# Tuning a minibinder against a peptidase M15C domain

A tryptophan in a surface loop is the landmark of the site examined here, on the peptidase M15C domain-containing protein of Granulicella aggregans. The binder is a helical miniprotein of 64 residues. All structures and all effects on binding come from computation, not from experiment.

Target sequence: MDPRSETALSSVCPEFATKVRAASDALNADGTFILVVSGLRSADEQNALYAQGRTTTGKIVTNAKAGQSMHNYGLAADIVPYTTGNSGQVNWNASTPQFQHMVAAMKAQGLEWGGDWKGSLGDFDHFQLTELPASPSIAMRTDYGAGPADLSAIWDKATTGAYAV

Starting design: MTSQEIFKEFLREFRGASTNADRNKILDEYMARFRAIGDKSFLSILSKMRETVDELDDDFYILR

Folding the sequences together gives this model.
């Protein structure tokens, strides 16, 4: 797997990372390769993204503050396939057979795809652990607080159905 | 910029919009860019996304 993808997966929920790696292994067997573009996003990173176009320069790129993005919890990742081979340009086009092949492999591991959600509005790169709400619930945001130093307690809840909707 | 890079840029701005008016403005801008470079595949995706926007309440927005 691309070193950037391994770095991203090293910081997310281990059960989620295991499922993504299993999907990647299945895809590699037929010559499809993925890039994990984004995994865990810290509270500070999320708040900096939120400030963009509001209190700092740039365009607005998120409506989520810290704790309001599933990425803050290490329970989601943005994933796209390489156009060819295992390096270079990636494919953002969800309408292509290659992209849908990646989506099917992720679903075969029990992951949820943001592109299936009503009102997803272009969440085509978003994958997350199953039995979670699309966006962090009140219970999840309460457990997150100001951003914990260690997400292991949240991961235990996520993997045992405590946040299921 | 490649079509892939333009579409990535579009997704970041689109997810940050908080009104359907802003979503439609962003769609218009990027559809014009894809028409200018002749990319029919991404144009088709944006057209489908506009249909989804037309079905949403004005107070809907994305938290990602």

In the starting model, the binder's first and third helices flank the target's W92 and N93. Its C-terminal tail runs past the target's L121 and ends near D123 and H126. Each mutant is made from, and compared with, the working design, meaning the best one so far.

## 1. Q4->N and Y61->L

Q4, in the binder's first helix, rests against the target's Q89 and N91 and hydrogen-bonds to N91 and the W92 backbone. Y61, in the tail, touches the target's N63. The mutant carrying Q4->N and Y61->L is predicted to be an equally effective binder and is not retained.

N4 hydrogen-bonds to the backbone of the target's V90 and W92, while L61 still meets N63. The shorter amide and the leucine seem to fill much the same roles as their predecessors.

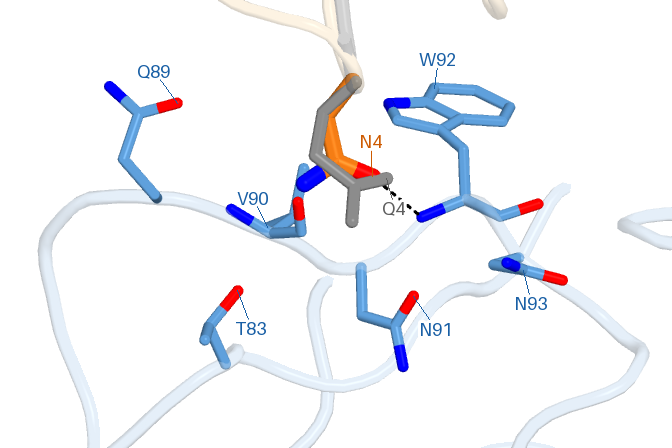
Q4->N near the target's Q89, V90, N91 and W92, with the old side chain gray, the new one orange and target residues blue. In every panel, a dashed line is a polar contact in that particular model; only those that persist from model to model count as bonds in the text.

## 2. F42->W

F42, in the binder's third helix, lies against the target's W92 and N93. With F42->W, the binder ends up binding far worse in the prediction, so F42 stays.

W42 touches the same two residues, but the first helix rearranges its contacts, and F7 loses its hold on the target's W92. The larger ring may disturb how the two helices share that tryptophan.

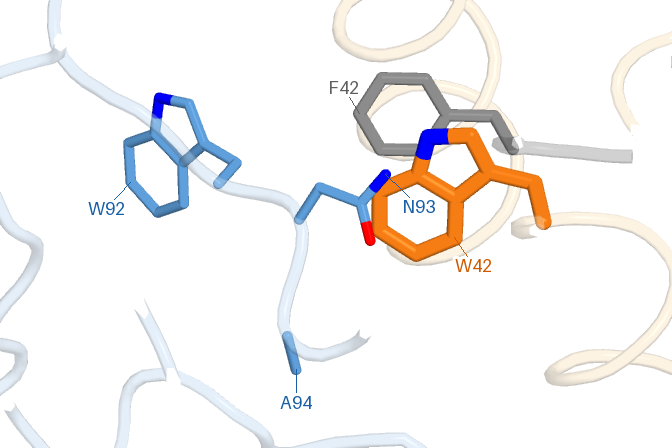
F42->W beside the target's W92, N93 and A94.

## 3. G16->M and S41->Q

The binder's G16, at the end of the first helix, only grazes the target's I60 to N63. S41, in the third helix, hydrogen-bonds to the target's N93. The computed verdict on G16->M with S41->Q is greatly reduced binding, and both are discarded.

No reliable bound structure emerges. Each change enlarges a small residue close to the target, so crowding is plausible, but neither can be singled out.

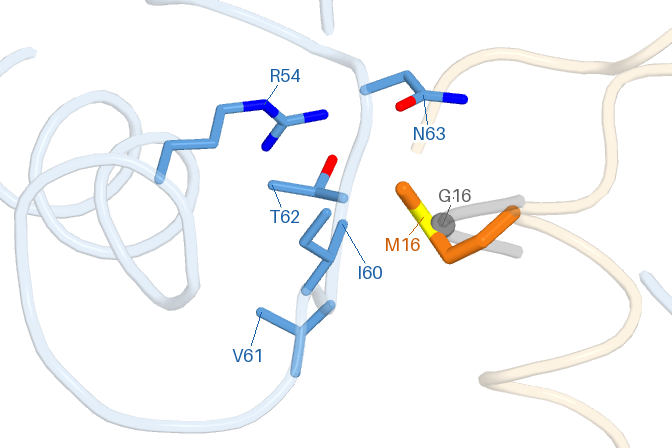
G16->M near the target's I60, V61, T62 and N63.

## 4. R64->Q

The binder's last residue, R64, lies against the target's D123 and H126 and forms a salt bridge with D123. Its backbone hydrogen-bonds to the target's R41 and S69. As a variant of the working design, R64->Q is predicted to bind equally well, and the arginine is kept.

Q64 preserves the backbone bonds and packing, and trades the salt bridge for a hydrogen bond to H126. A neutral polar group can apparently stand in for the charge here.

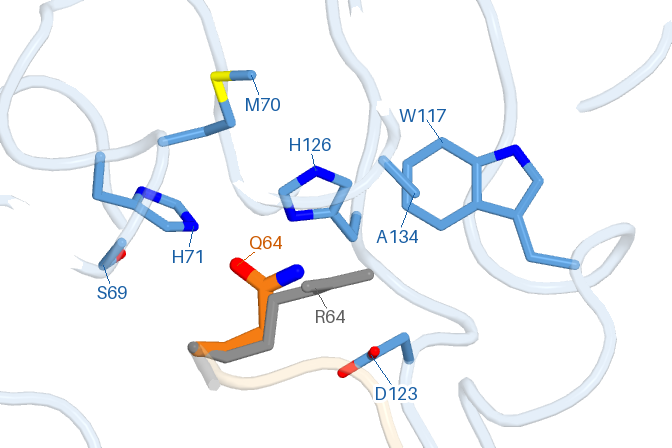
R64->Q among the target's S69, H71, D123 and H126.

## 5. Q4->W

The binder's Q4 packs against the target's Q89 and N91, with hydrogen bonds to N91 and the W92 backbone. With Q4->W, modelled binding ends up far worse, and the change is dropped.

The mutant cannot be placed on the target with confidence. A bulky indole probably fits poorly against a loop that accommodates either glutamine or asparagine.

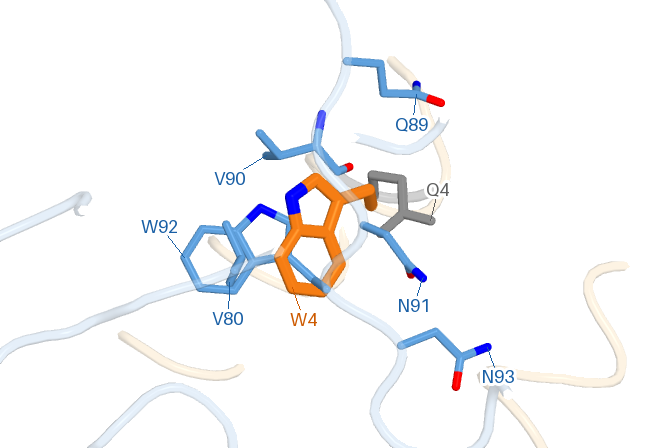
Q4->W laid onto the working design's pose, near the target's Q89, N91 and W92.

## 6. I62->N

I62, in the binder's tail, leans on the target's L121. The predicted verdict on I62->N is improved binding, and this mutant becomes the working design.

N62 gives up L121 and hydrogen-bonds through its backbone to the target's N63. Elsewhere, the binder's S41, T52 and R64 lose contacts, so the contacts alone do not explain the gain. A smaller residue may let the tail settle more comfortably.

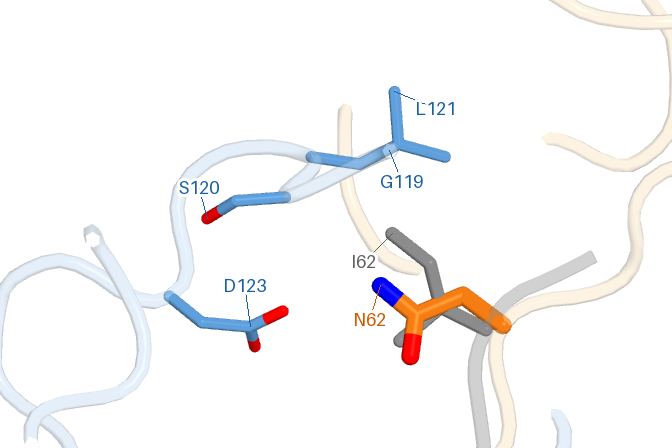
I62->N near the target's G119, S120, L121 and D123.

## 7. Q4->I and N62->D

The binder's Q4 touches the target's Q89 and N91 and bonds to the W92 backbone, while N62 makes its backbone bond to the target's N63. Combining Q4->I with N62->D gives a far weaker predicted binder, and neither is adopted.

There is no dependable model of the complex. Isoleucine has no side-chain hydrogen bonds to offer, and aspartate brings negative charge near the target's D123. Either could be responsible.

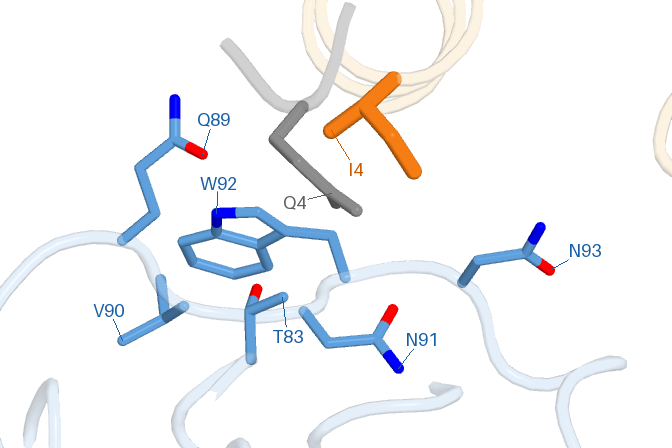
Q4->I near the target's Q89, V90, N91 and W92.

## 8. L11->N and I45->M

L11, in the binder's first helix, contacts the target's G122. I45, in the third, contacts the target's A94, S95 and F124. With L11->N and I45->M, the binder is expected to end up binding far worse, so the working design stands.

N11 adds a hydrogen bond to the G122 backbone, and M45 meets N93, A94 and F124. These contacts do not account for the loss. Burying a polar amide or replacing a branched side chain with a flexible one might be costly.

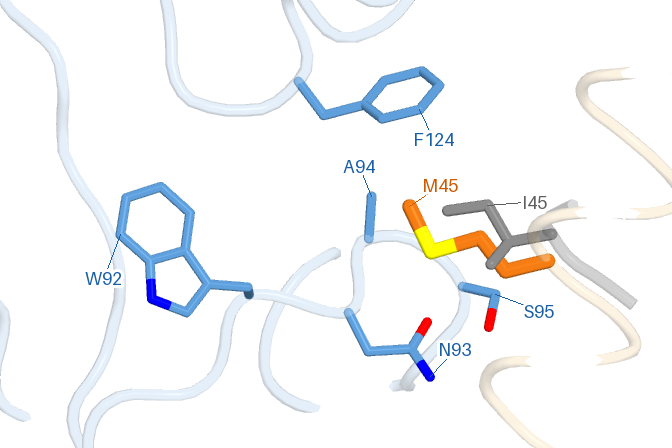
I45->M beside the target's N93, A94, S95 and F124.

## 9. R12->Y and N62->V

R12, in the binder's first helix, touches the target's V61, and N62 bonds through its backbone to the target's N63. The computed verdict on R12->Y with N62->V is improved binding. Both changes pass into the working design.

Y12 spans the target's V61 and W92, V62 restores packing on L121, and the backbone of the binder's R64 again bonds to the target's R41 and S69. An aromatic bridge and a compact nonpolar tail residue both look well suited to their surroundings, though their contributions cannot be separated.

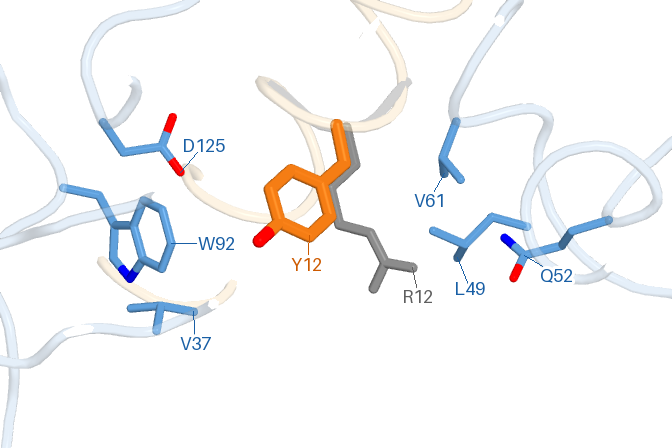
R12->Y near the target's V37, V61, W92 and D125.

## 10. K8->M and S41->Q

K8, in the binder's first helix, lies on the target's W92, and S41 now makes a backbone hydrogen bond with the target's N93. The variant with K8->M and S41->Q is a far weaker binder by prediction and is set aside.

M8 still touches W92, but Q41 scarcely reaches N93. The binder's Y12 also loses the target's W92, and L11 loses F124, which suggests that the first helix sits less well. Both mutants containing Q41 fare badly, but neither isolates it.

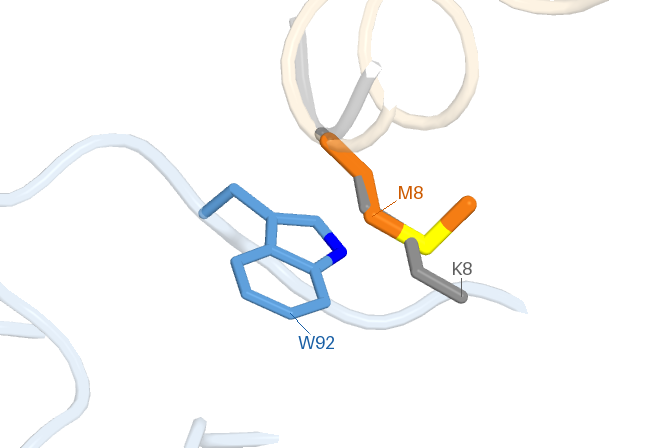
K8->M beside the target's W92.

## 11. R15->E

R15, late in the binder's first helix, forms salt bridges with the target's D123 and D125 and hydrogen-bonds to the G122 backbone. With R15->E, predicted binding ends up far worse, and R15 remains.

No trustworthy pose is found. Reversing the charge beside two aspartates most likely turns attraction into repulsion.

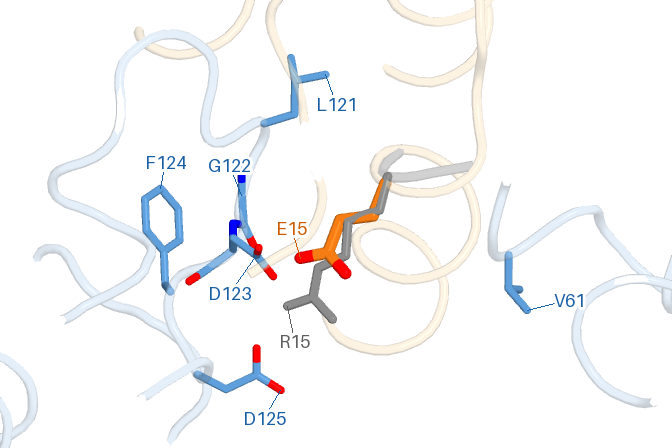
R15->E laid onto the working design's pose, near the target's G122, D123 and D125.

## 12. K8->S

The binder's K8 rests on the target's W92. The modelled verdict on K8->S is sharply reduced binding, so the lysine is kept.

S8 still contacts W92, yet the binder's Y12 and L11 again lose the target's W92 and F124, respectively. Lysine's long chain, and perhaps its charge beside the aromatic ring, may help seat the helix. Methionine did not preserve those contacts either, although it came with a second change.

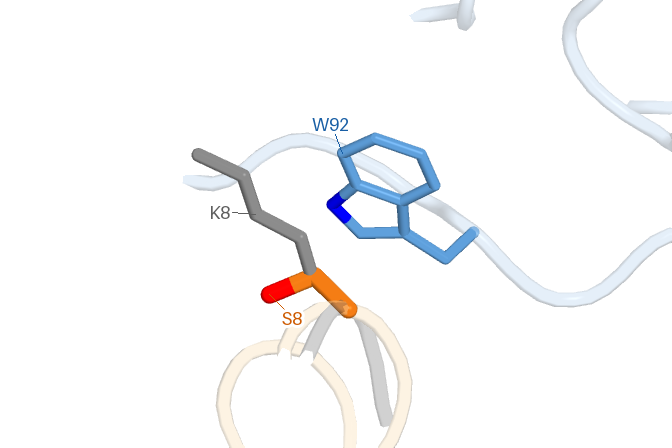
K8->S beside the target's W92.

## 13. F60->D

F60, in the binder's tail, touches the target's G119. As a variant of the working design, F60->D is an equally effective binder in the prediction, and it is not carried forward.

D60 only brushes G119. The binder's V62 gains a backbone-to-backbone hydrogen bond with that glycine, while contacts around the target's L121 are reshuffled. The tail appears flexible enough to compensate for the missing ring.

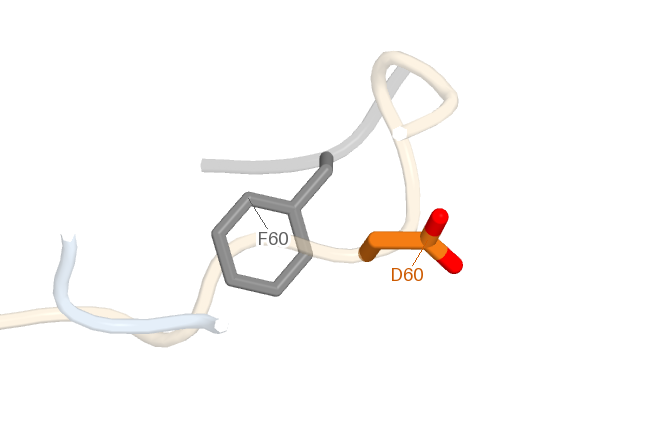
F60->D, with the earlier binder laid onto the new pose and no target residue near enough to draw.

## 14. Y12->R and V62->F

The binder's Y12 bridges the target's V61 and W92, and V62 contacts the target's L121. With Y12->R and V62->F, the binder ends up with far worse computed binding, and both changes are rejected.

R12 reaches only V61, F62 spreads over S120 and L121, and the binder's L11 and I45 both lose the target's F124. Loss of the aromatic bridge, excess bulk in the tail, or both may be the cause.

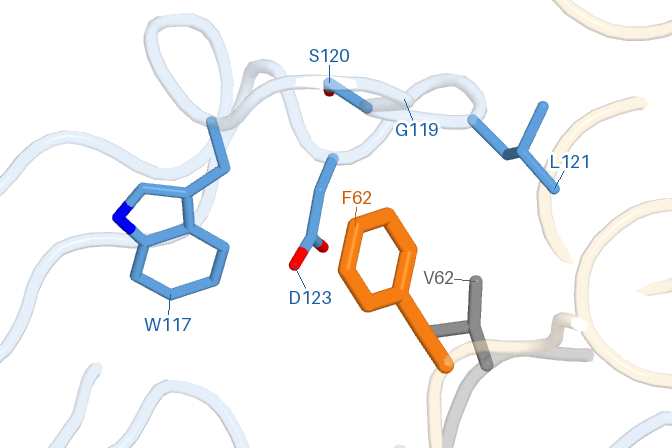
V62->F near the target's W117, S120, L121 and D123.

## 15. Q4->R and F42->I

The binder's Q4 retains its contacts with the target's Q89, N91 and W92 backbone, and F42 lies against the target's N93. The predicted verdict on Q4->R with F42->I is much reduced binding, leaving the working design as it is.

The complex is too uncertain to inspect. Arginine may be too long where the amides fit, or isoleucine may be a poor substitute for a flat ring.

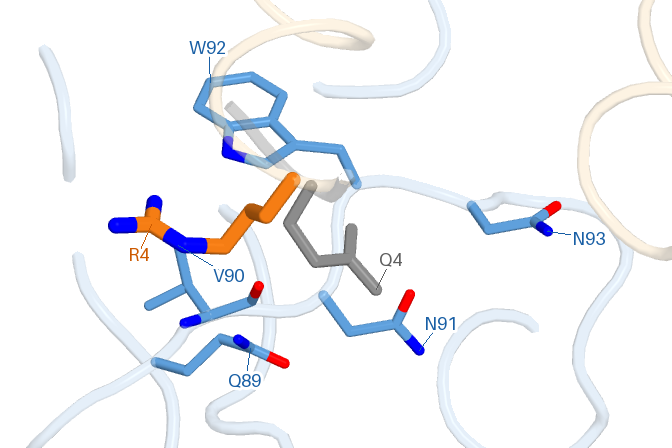
Q4->R laid onto the working design's pose, near the target's Q89, N91 and W92.

## 16. Y12->N and F42->R

The binder's Y12 covers the target's V61 and W92, while F42 touches the target's N93. The mutant with Y12->N and F42->R is predicted to be a far weaker binder and is not pursued.

It yields no credible bound arrangement. Two aromatic residues become polar at once, plausibly removing packing on both sides of the target's W92, but the share of each is unknown.

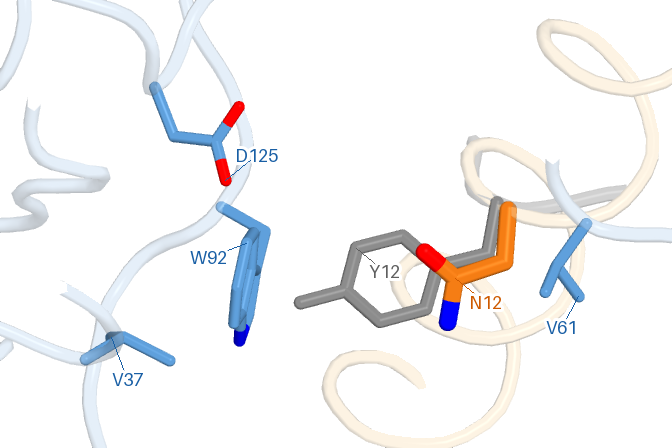
Y12->N laid onto the working design's pose, near the target's V61 and W92.

## 17. R64->L

The binder's R64 now forms salt bridges with the target's D78, D123 and D125, hydrogen bonds with H71 and H126, and backbone bonds with R41 and S69. With R64->L, modelled binding ends up worse, so R64 stays.

L64 merely packs against D123. Since glutamine was tolerated in the starting design, the loss probably reflects a need for hydrogen bonding in this polar pocket, rather than for charge alone.

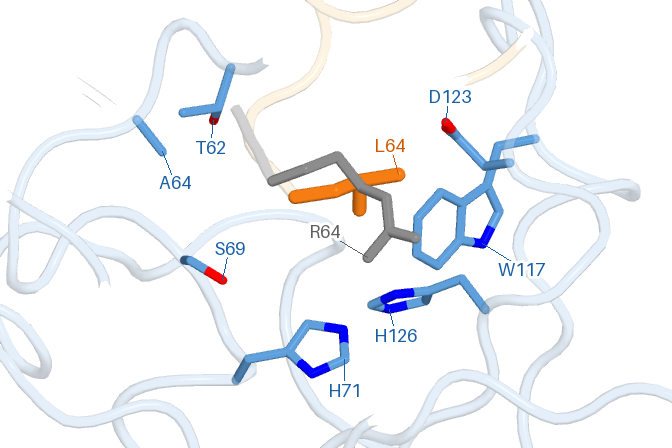
R64->L among the target's S69, H71, D123 and H126.

## 18. R15->I and I45->T

The binder's R15 engages the target's G122, D123 and D125, and I45 packs on the target's A94, S95 and F124. The computed verdict on R15->I with I45->T is greatly reduced binding, and neither change is kept.

No pose can be assigned with confidence. Losing the salt bridges is a likely cause, in keeping with R15->E, although the smaller, polar threonine could also weaken packing on F124.

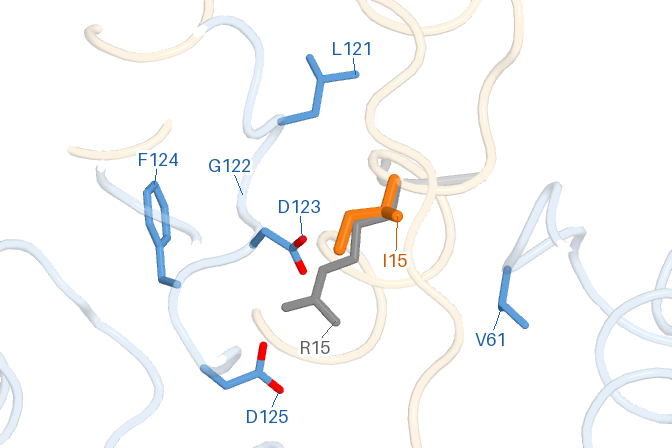
R15->I laid onto the working design's pose, near the target's G122, D123 and D125.

## The best design and the preferences of the target

The best design is mutant 9, which differs from the start by R12->Y and I62->V, the latter reached by way of asparagine. It is predicted to bind far better than the starting design, and its interface is modelled with confidence.

Final design: MTSQEIFKEFLYEFRGASTNADRNKILDEYMARFRAIGDKSFLSILSKMRETVDELDDDFYVLR

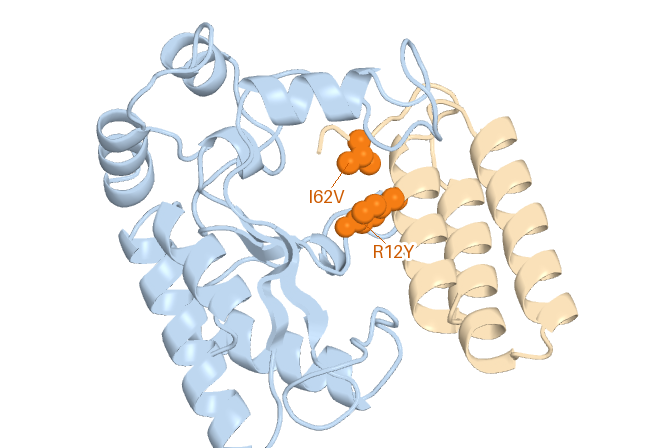
The final complex, with the target pale blue, the binder pale orange and the side chains that differ from the start as orange spheres.

The predictions favor a binder that surrounds the target's W92 loop with a modest amide at position 4, lysine at 8 and phenylalanine at 42. They favor tyrosine at 12 together with valine at 62, which reach the target's V61, W92 and L121. The target's aspartates call for arginine at binder position 15, and its neighboring polar pocket for a hydrogen-bonding residue at 64. Nonpolar L11 and I45 against the target's F124, and small G16 and S41, seem worth keeping, though each was changed only alongside another residue. Binder positions 60 and 61 appear more forgiving.

The predictions argue against tryptophan at binder position 4 or 42, serine at 8, negative charge at 15 and a nonpolar side chain such as leucine at 64.